Researcher: The binder covers a surface made of two helical stretches, a strand and nearby loops on a nonstructural protein from Microviridae.

The target sequence is: MKMQVIATRDVVANVYGPPMYVIHLGQSIRGFGDECQRKEKGNVLGEHPEDFELIHLGEWDDETGKFEPLENFKQIASGANYRAVK

The starting minibinder is: GLSASAYRDDNGQYYARLEVDPDNVSVEVSLSGEDSEVFLDVDEDRDTAFLYLEADGDEAFVNLYRDGDYVKASVFLYRDDEQTQASFIRRLN

Structure prediction before any mutation:
């Protein structure tokens, strides 16, 4: 089975968060949106959603144990959508 | 509320659309190809919608969020090894 590998990227600090695995990219986008909307103390995605992007890194094949990175990483969601408009 | 749809036209183009009714705000993407995949996710409780459209290796991602009187959307399009990106904020009437 191939799973999609995704990570958040902090565009201010220029660092990626820990990679995560999903069956479908849409699942990761829903989860990312949920975290951007969760206004709990200590949740940096909820505190500064505009600093974060969701990035598709590649595929993981659980039958071979191989990660196949994308030639070019793809942004699939933006935390800026969850920033309050004033 | 929020809705999503997808269809294929007579010319072999695949379309997918996210809409905000009755405000008549929509985002539509299209790709051409022989094989396609579409994934639509609408969550009215969270005022969010997501669209994924793929055809023959080309991909489109649309993220839409309703924040009070505003609709915010981002489009990420990957075609022929090129990335196109757009984002919108639109005030509802």
């Amino acid at each position: 089975m191939k799973m999609q590998v995704i990570a958040t990227r902090d565009v201010v600090a220029n660092v990626y968060g820990p990679p995560m695995y999903v069956i479908h990219l849409g699942q990761s986008i829903r989860g990312f949106g949920d975290e951007c909307q969760r206004k709990e103390k200590g949740n940096v995605l909820g505190e500064h959603p505009e600093d974060f992007e969701l990035i598709h890194l590649g595929e993981w094949d659980d039958e071979t144990g191989k990660f196949e990175p994308l030639e070019n990483f793809k942004q699939i969601a933006s935390g800026a959508n969850y920033r309050a408009v004033k | 509320g929020l809705s999503a749809s997808a269809y294929r036209d007579d010319n072999g183009q695949y379309y997918a659309r996210l809409e905000v009714d009755p405000d008549n705000v929509s985002v539509e993407v299209s790709l051409s190809g022989e094989d396609s995949e579409v994934f639509l996710d609408v969550d009215e409780d969270r005022d969010t919608a997501f669209l994924y459209l793929e055809a023959d290796g080309d991909e489109a991602f649309v993220n839409l969020y309703r924040d009070g009187d505003y609709v915010k959307a981002s489009v990420f399009l990957y075609r022929d090894d090129e990335q196109t990106q757009a984002s919108f904020i639109r005030r509802l009437n």

Modeller: The structures and outcomes here all come from computation, and none has been checked by experiment. Residues belong to the binder unless I assign them to the target.

Researcher: What does N63T, on strand 6, do?

Modeller: The modelled interaction gets stronger, and this design becomes the running best. Asn63 hydrogen-bonds to the backbone of target Ile76 and rests against target Ala77, whereas Thr63 only grazes the target's Ile29, Asn81 and Tyr82. The contacts don't explain the gain, though threonine's preference for strands may contribute.

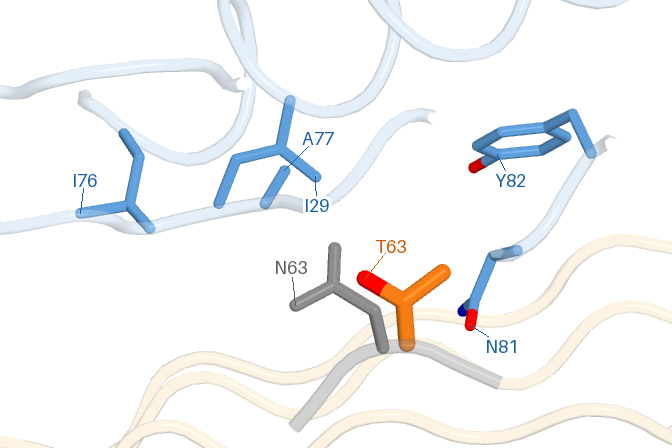
N63T, with the old side chain in gray, the new one in orange, and target Ile29, Ile76, Ala77, Asn81 and Tyr82 in blue. Dashes in these pictures mark polar contacts in a single prediction; the text follows the consensus of the predictions, so the two can differ.

Researcher: And F61K, on the same strand?

Modeller: It is predicted to be very damaging. Phe61 sits against the target's Leu25, Ile29 and Ile76, and with lysine the binder cannot be placed reliably. A charge is probably costly on such a hydrophobic patch.

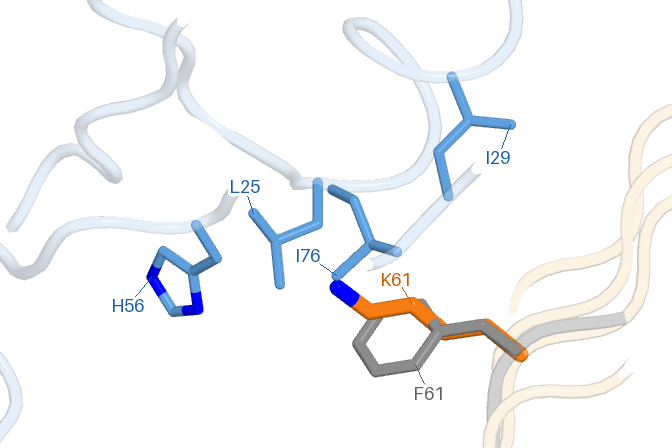
F61K laid onto the earlier design's pose, near target Leu25, Ile29 and Ile76.

Researcher: What about Y78V, on strand 7?

Modeller: The modelled interaction gets much weaker. Tyr78 lies against target Lys74 and hydrogen-bonds to the backbone of target Gln75. The valine design has no dependable pose, plausibly because valine offers neither the reach nor the hydroxyl.

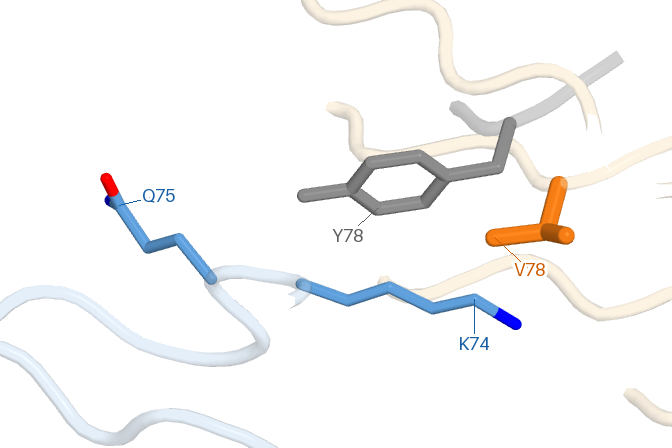
Y78V beside target Lys74 and Gln75.

Researcher: How does Y52L/E59N/D67G fare, across strands 5 and 6?

Modeller: Together they are predicted to be severely damaging, leaving the binding arrangement uncertain. Glu59 forms a salt bridge with target Lys74, while Tyr52 brushes target Leu25 and Asp67 skims the target's Arg83 to Val85. Neutral asparagine cannot keep that bridge, a possible cause, but the mutations aren't separated.

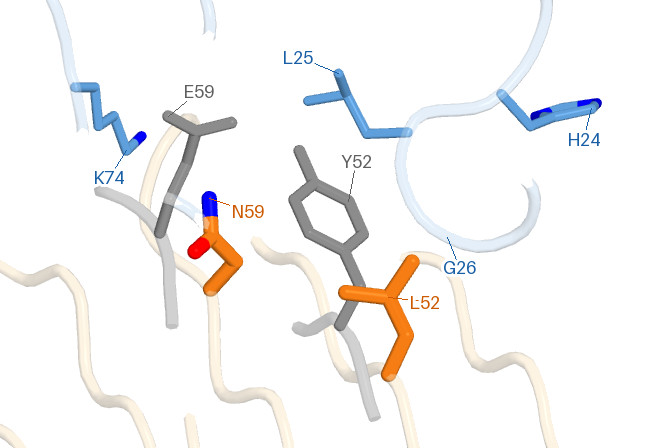
E59N and Y52L with target His24, Leu25, Gly26 and Lys74.

Researcher: What happens with K72V, on strand 7?

Modeller: The modelled interaction gets weaker. Lys72 touches the target's Asn81 and Val85 and hydrogen-bonds to the backbone of its Arg83. Valine keeps only the contact with target Asn81, suggesting that a polar group able to reach the backbone is useful.

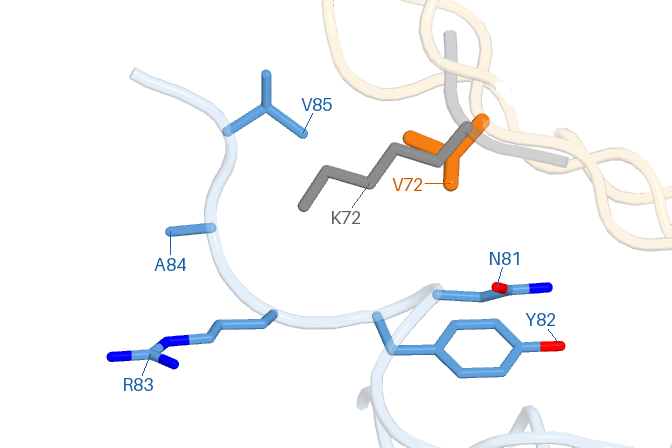
K72V beside target Asn81, Arg83 and Val85.

Researcher: And Q83H, on strand 8?

Modeller: It is predicted to be tolerated, without benefit, so the running best stays. Gln83 only just reaches target Gln75, and histidine makes no lasting contact. There seems little to lose at this edge.

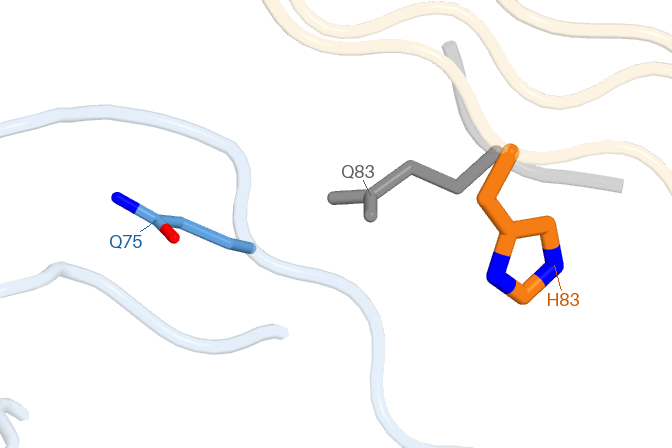
Q83H near target Gln75.

Researcher: What does Y78W do?

Modeller: The modelled interaction becomes far weaker. Tryptophan still leans on target Lys74 but loses the hydrogen bond to the backbone of target Gln75. Taken with valine, this suggests that tyrosine's shape and hydroxyl matter more than bulk.

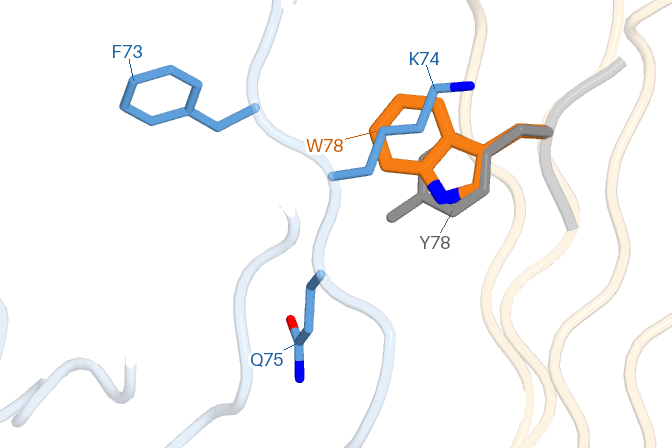
Y78W with target Phe73, Lys74 and Gln75.

Researcher: How about E37P/V38E/K72Y, on strands 4 and 7?

Modeller: That design is predicted to be highly damaging. Pro37 loses Glu37's hydrogen bond to target His24, and position 38 has no stable target contact either way. Tyr72 still meets the target's Asn81 and Val85 but drops the bond to its Arg83 backbone. Either loss could matter, and proline may also distort the strand.

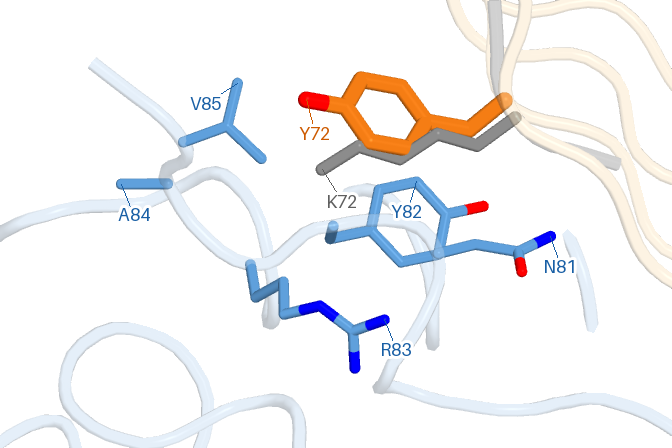
K72Y beside target Asn81, Arg83 and Val85.

Researcher: And Y70W, on strand 7?

Modeller: The modelled interaction is essentially unchanged, so Tyr70 stays. Both rings rest on target Val85, and the larger one apparently adds nothing.

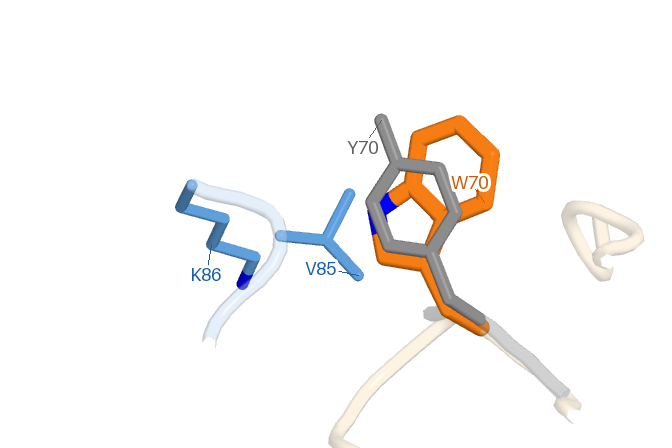
Y70W with target Val85 and Lys86.

Researcher: What comes of F39Y/Y65H/Q85I, on strands 4, 6 and 8?

Modeller: The combination is predicted to be advantageous, and all three join Thr63 in the running best. Tyr39 keeps Phe39's contact with target Gly26 but not with target His24. His65 stays against target Tyr82 while giving up the target's Gln37 and Asn81. Ile85, like the glutamine, merely grazes target Gln75. These contacts don't account for the gain, and no single mutation can take the credit.

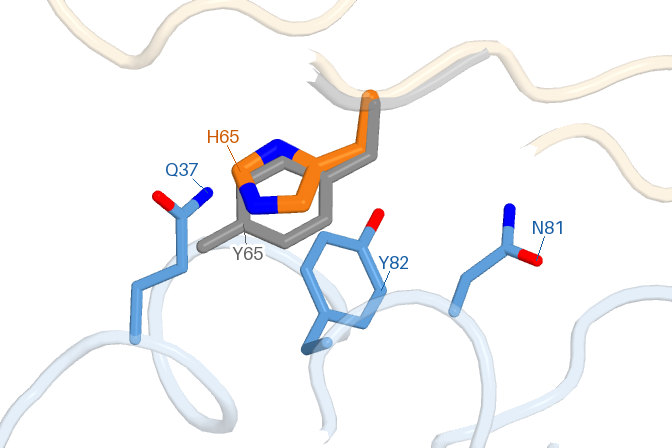
Y65H with target Gln37, Asn81 and Tyr82.

Researcher: What about F50E, on strand 5?

Modeller: The modelled interaction weakens sharply. Phe50 covers Gly26 and Ile29 on the target's helix. Glutamate touches the target's Ile29 and Arg30 without forming a salt bridge. Tyr52 picks up target Leu25, but Thr48 loses its hydrogen bond to target Gln37. Partly burying a charge where a ring lay is probably unfavorable.

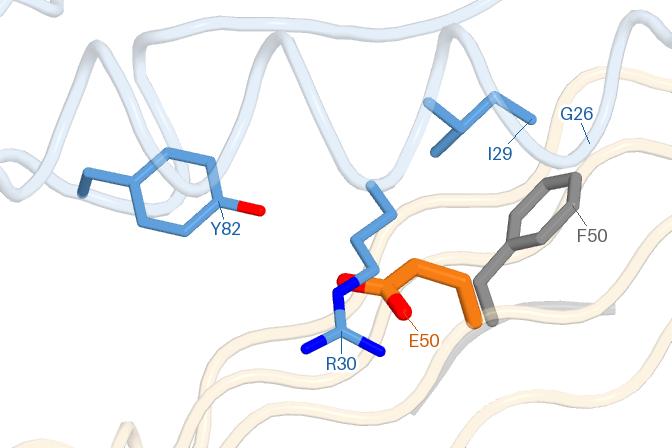
F50E with target Gly26, Ile29, Arg30 and Tyr82.

Researcher: How does F76M, on strand 7, compare?

Modeller: It is predicted to be tolerated, about level with the running best, and isn't carried forward. Phe76 lies along the target's Gln75, Ile76 and Ala77, and methionine trades target Ile76 for target Ser78. A flexible hydrophobic side chain seems an adequate substitute.

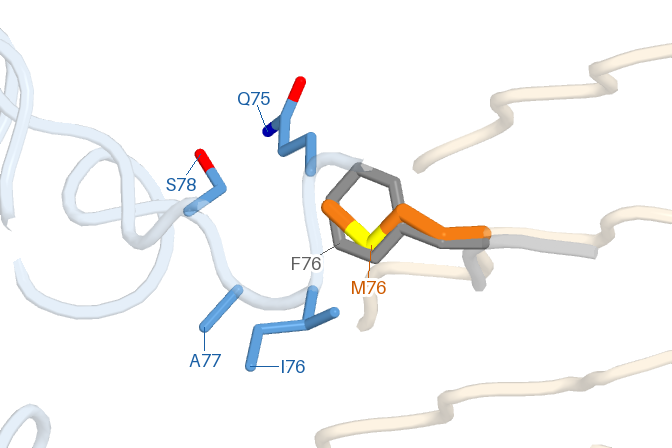
F76M along target Gln75, Ile76, Ala77 and Ser78.

Researcher: And R46N/H65F/K72N?

Modeller: The modelled interaction holds about steady, so the running best is unchanged. In a loop, Asn46 loses Arg46's salt bridge to target Asp34, and Thr48's bond to target Gln37 also goes. Phe65 keeps target Tyr82 and adds the target's Gln37 and Asn81. Asn72 leaves target Val85 but hydrogen-bonds to the target backbone at Asn81 and Arg83. Ala73's backbone also bonds to target Asn81, and Ile89 reaches target Val85. Gains and losses may cancel.

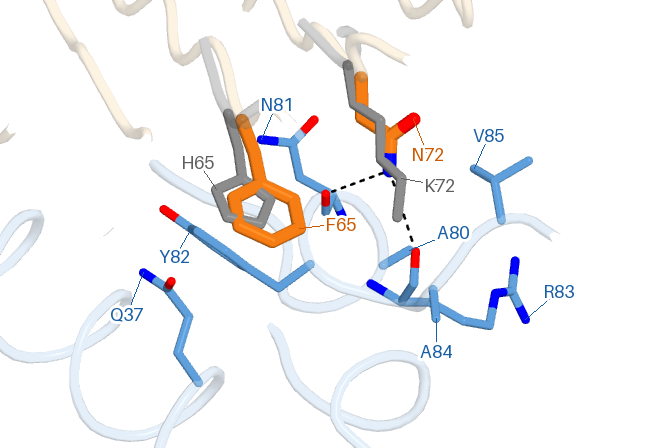
K72N and H65F with target Gln37, Asn81, Tyr82, Arg83 and Val85.

Researcher: What does F61T do?

Modeller: It is predicted to be strongly damaging. Of the target's Leu25, Ile29 and Ile76, threonine reaches only Ile29. Thr48 and Tyr78 lose their hydrogen bonds to the target, despite new packing by Phe50, Tyr52 and Glu59. Along with lysine, this points to a need for a large hydrophobic side chain.

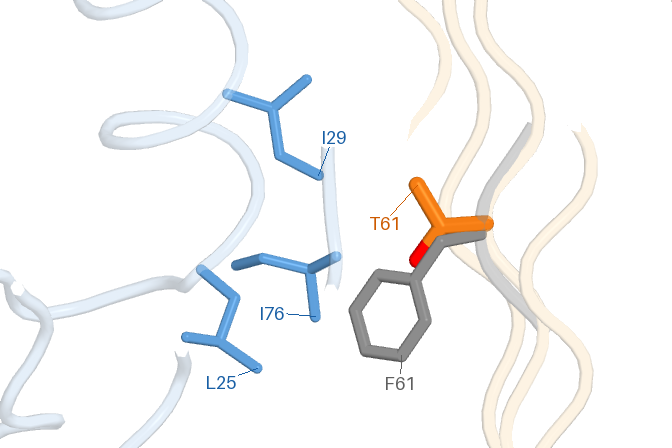
F61T with target Leu25, Ile29 and Ile76.

Researcher: What about F50Y?

Modeller: The modelled interaction gets much stronger, making this the running best. The ring shifts from the target's Gly26 and Ile29 to its Ile29, Arg30 and Gly33. Tyr39 gains target Gln27 and Tyr52 gains target Gly26, while Arg46 stops packing against target Asp34 and Phe61 against target Ile29. No hydrogen bond to the target appears for the new hydroxyl, so the benefit may come from the rings fitting better along the helix, where glycines leave room.

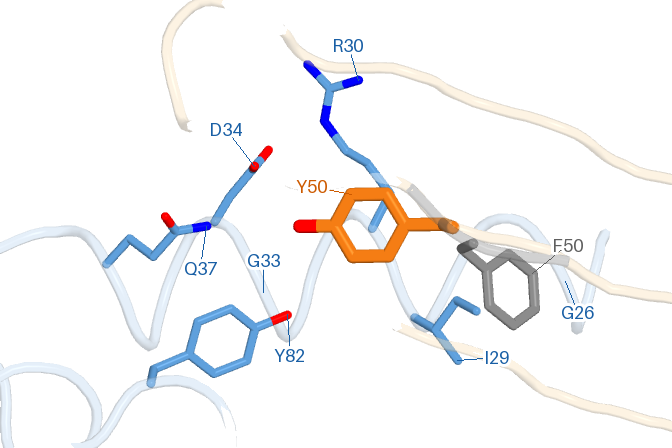
F50Y with target Gly26, Ile29, Arg30 and Gly33.

Researcher: And D43W, on strand 4?

Modeller: The mutation is predicted to be very damaging. Asp43 forms a salt bridge with target Arg30, although it sits near the like-charged target Asp34. Tryptophan spreads over the target's Arg30, Gly33 and Asp34 but cannot pair charges. Tyr50 exchanges target Gly33 for target Gly26, and Tyr39 loses target Gln27. The missing bridge and displaced rings probably outweigh the added surface.

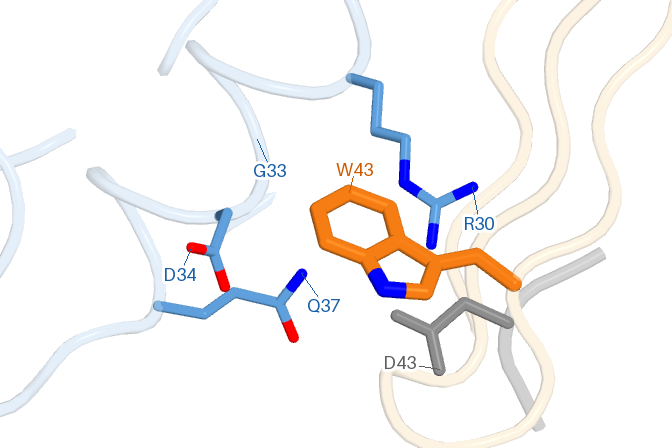
D43W with target Arg30, Gly33, Asp34 and Gln37.

Researcher: Which design is best overall?

Modeller: The one carrying F39Y/F50Y/N63T/Y65H/Q85I. Its modelled interaction is far stronger than the starting design's, and its interface is predicted with confidence.

Its sequence is: GLSASAYRDDNGQYYARLEVDPDNVSVEVSLSGEDSEVYLDVDEDRDTAYLYLEADGDEAFVTLHRDGDYVKASVFLYRDDEQTIASFIRRLN

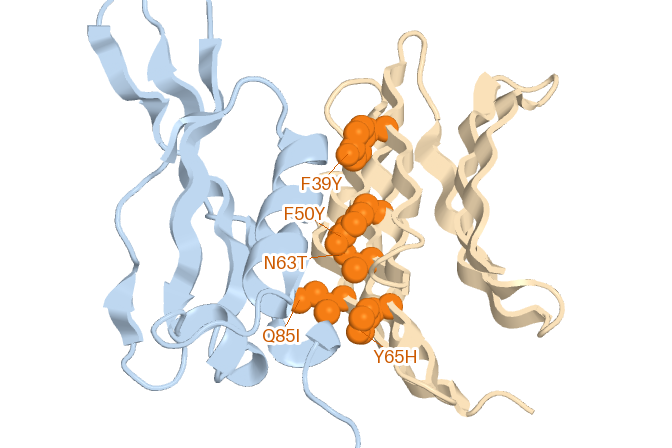
The whole final complex, with the target pale blue, the binder pale orange and the side chains that differ from the start as orange spheres.

Researcher: So what does this target want from a binder?

Modeller: The predictions favor a sheet presenting well-fitted aromatic rings: Phe61 on the target's Leu25 and Ile76, Tyr50 along its helix at Ile29, Arg30 and Gly33, and Tyr78 bonding to its Gln75 backbone. Around these they favor Asp43 paired with target Arg30, and a hydrogen-bond donor at position 72 that reaches the backbone of target Arg83. Glu37 and Glu59 may help too, though neither is changed alone. Binder positions 70, 76 and 83 each accept a broadly similar side chain. The predictions argue against charge at 50 or 61, a small residue at 61, a bulky neutral one at 43, and either valine or tryptophan in place of Tyr78.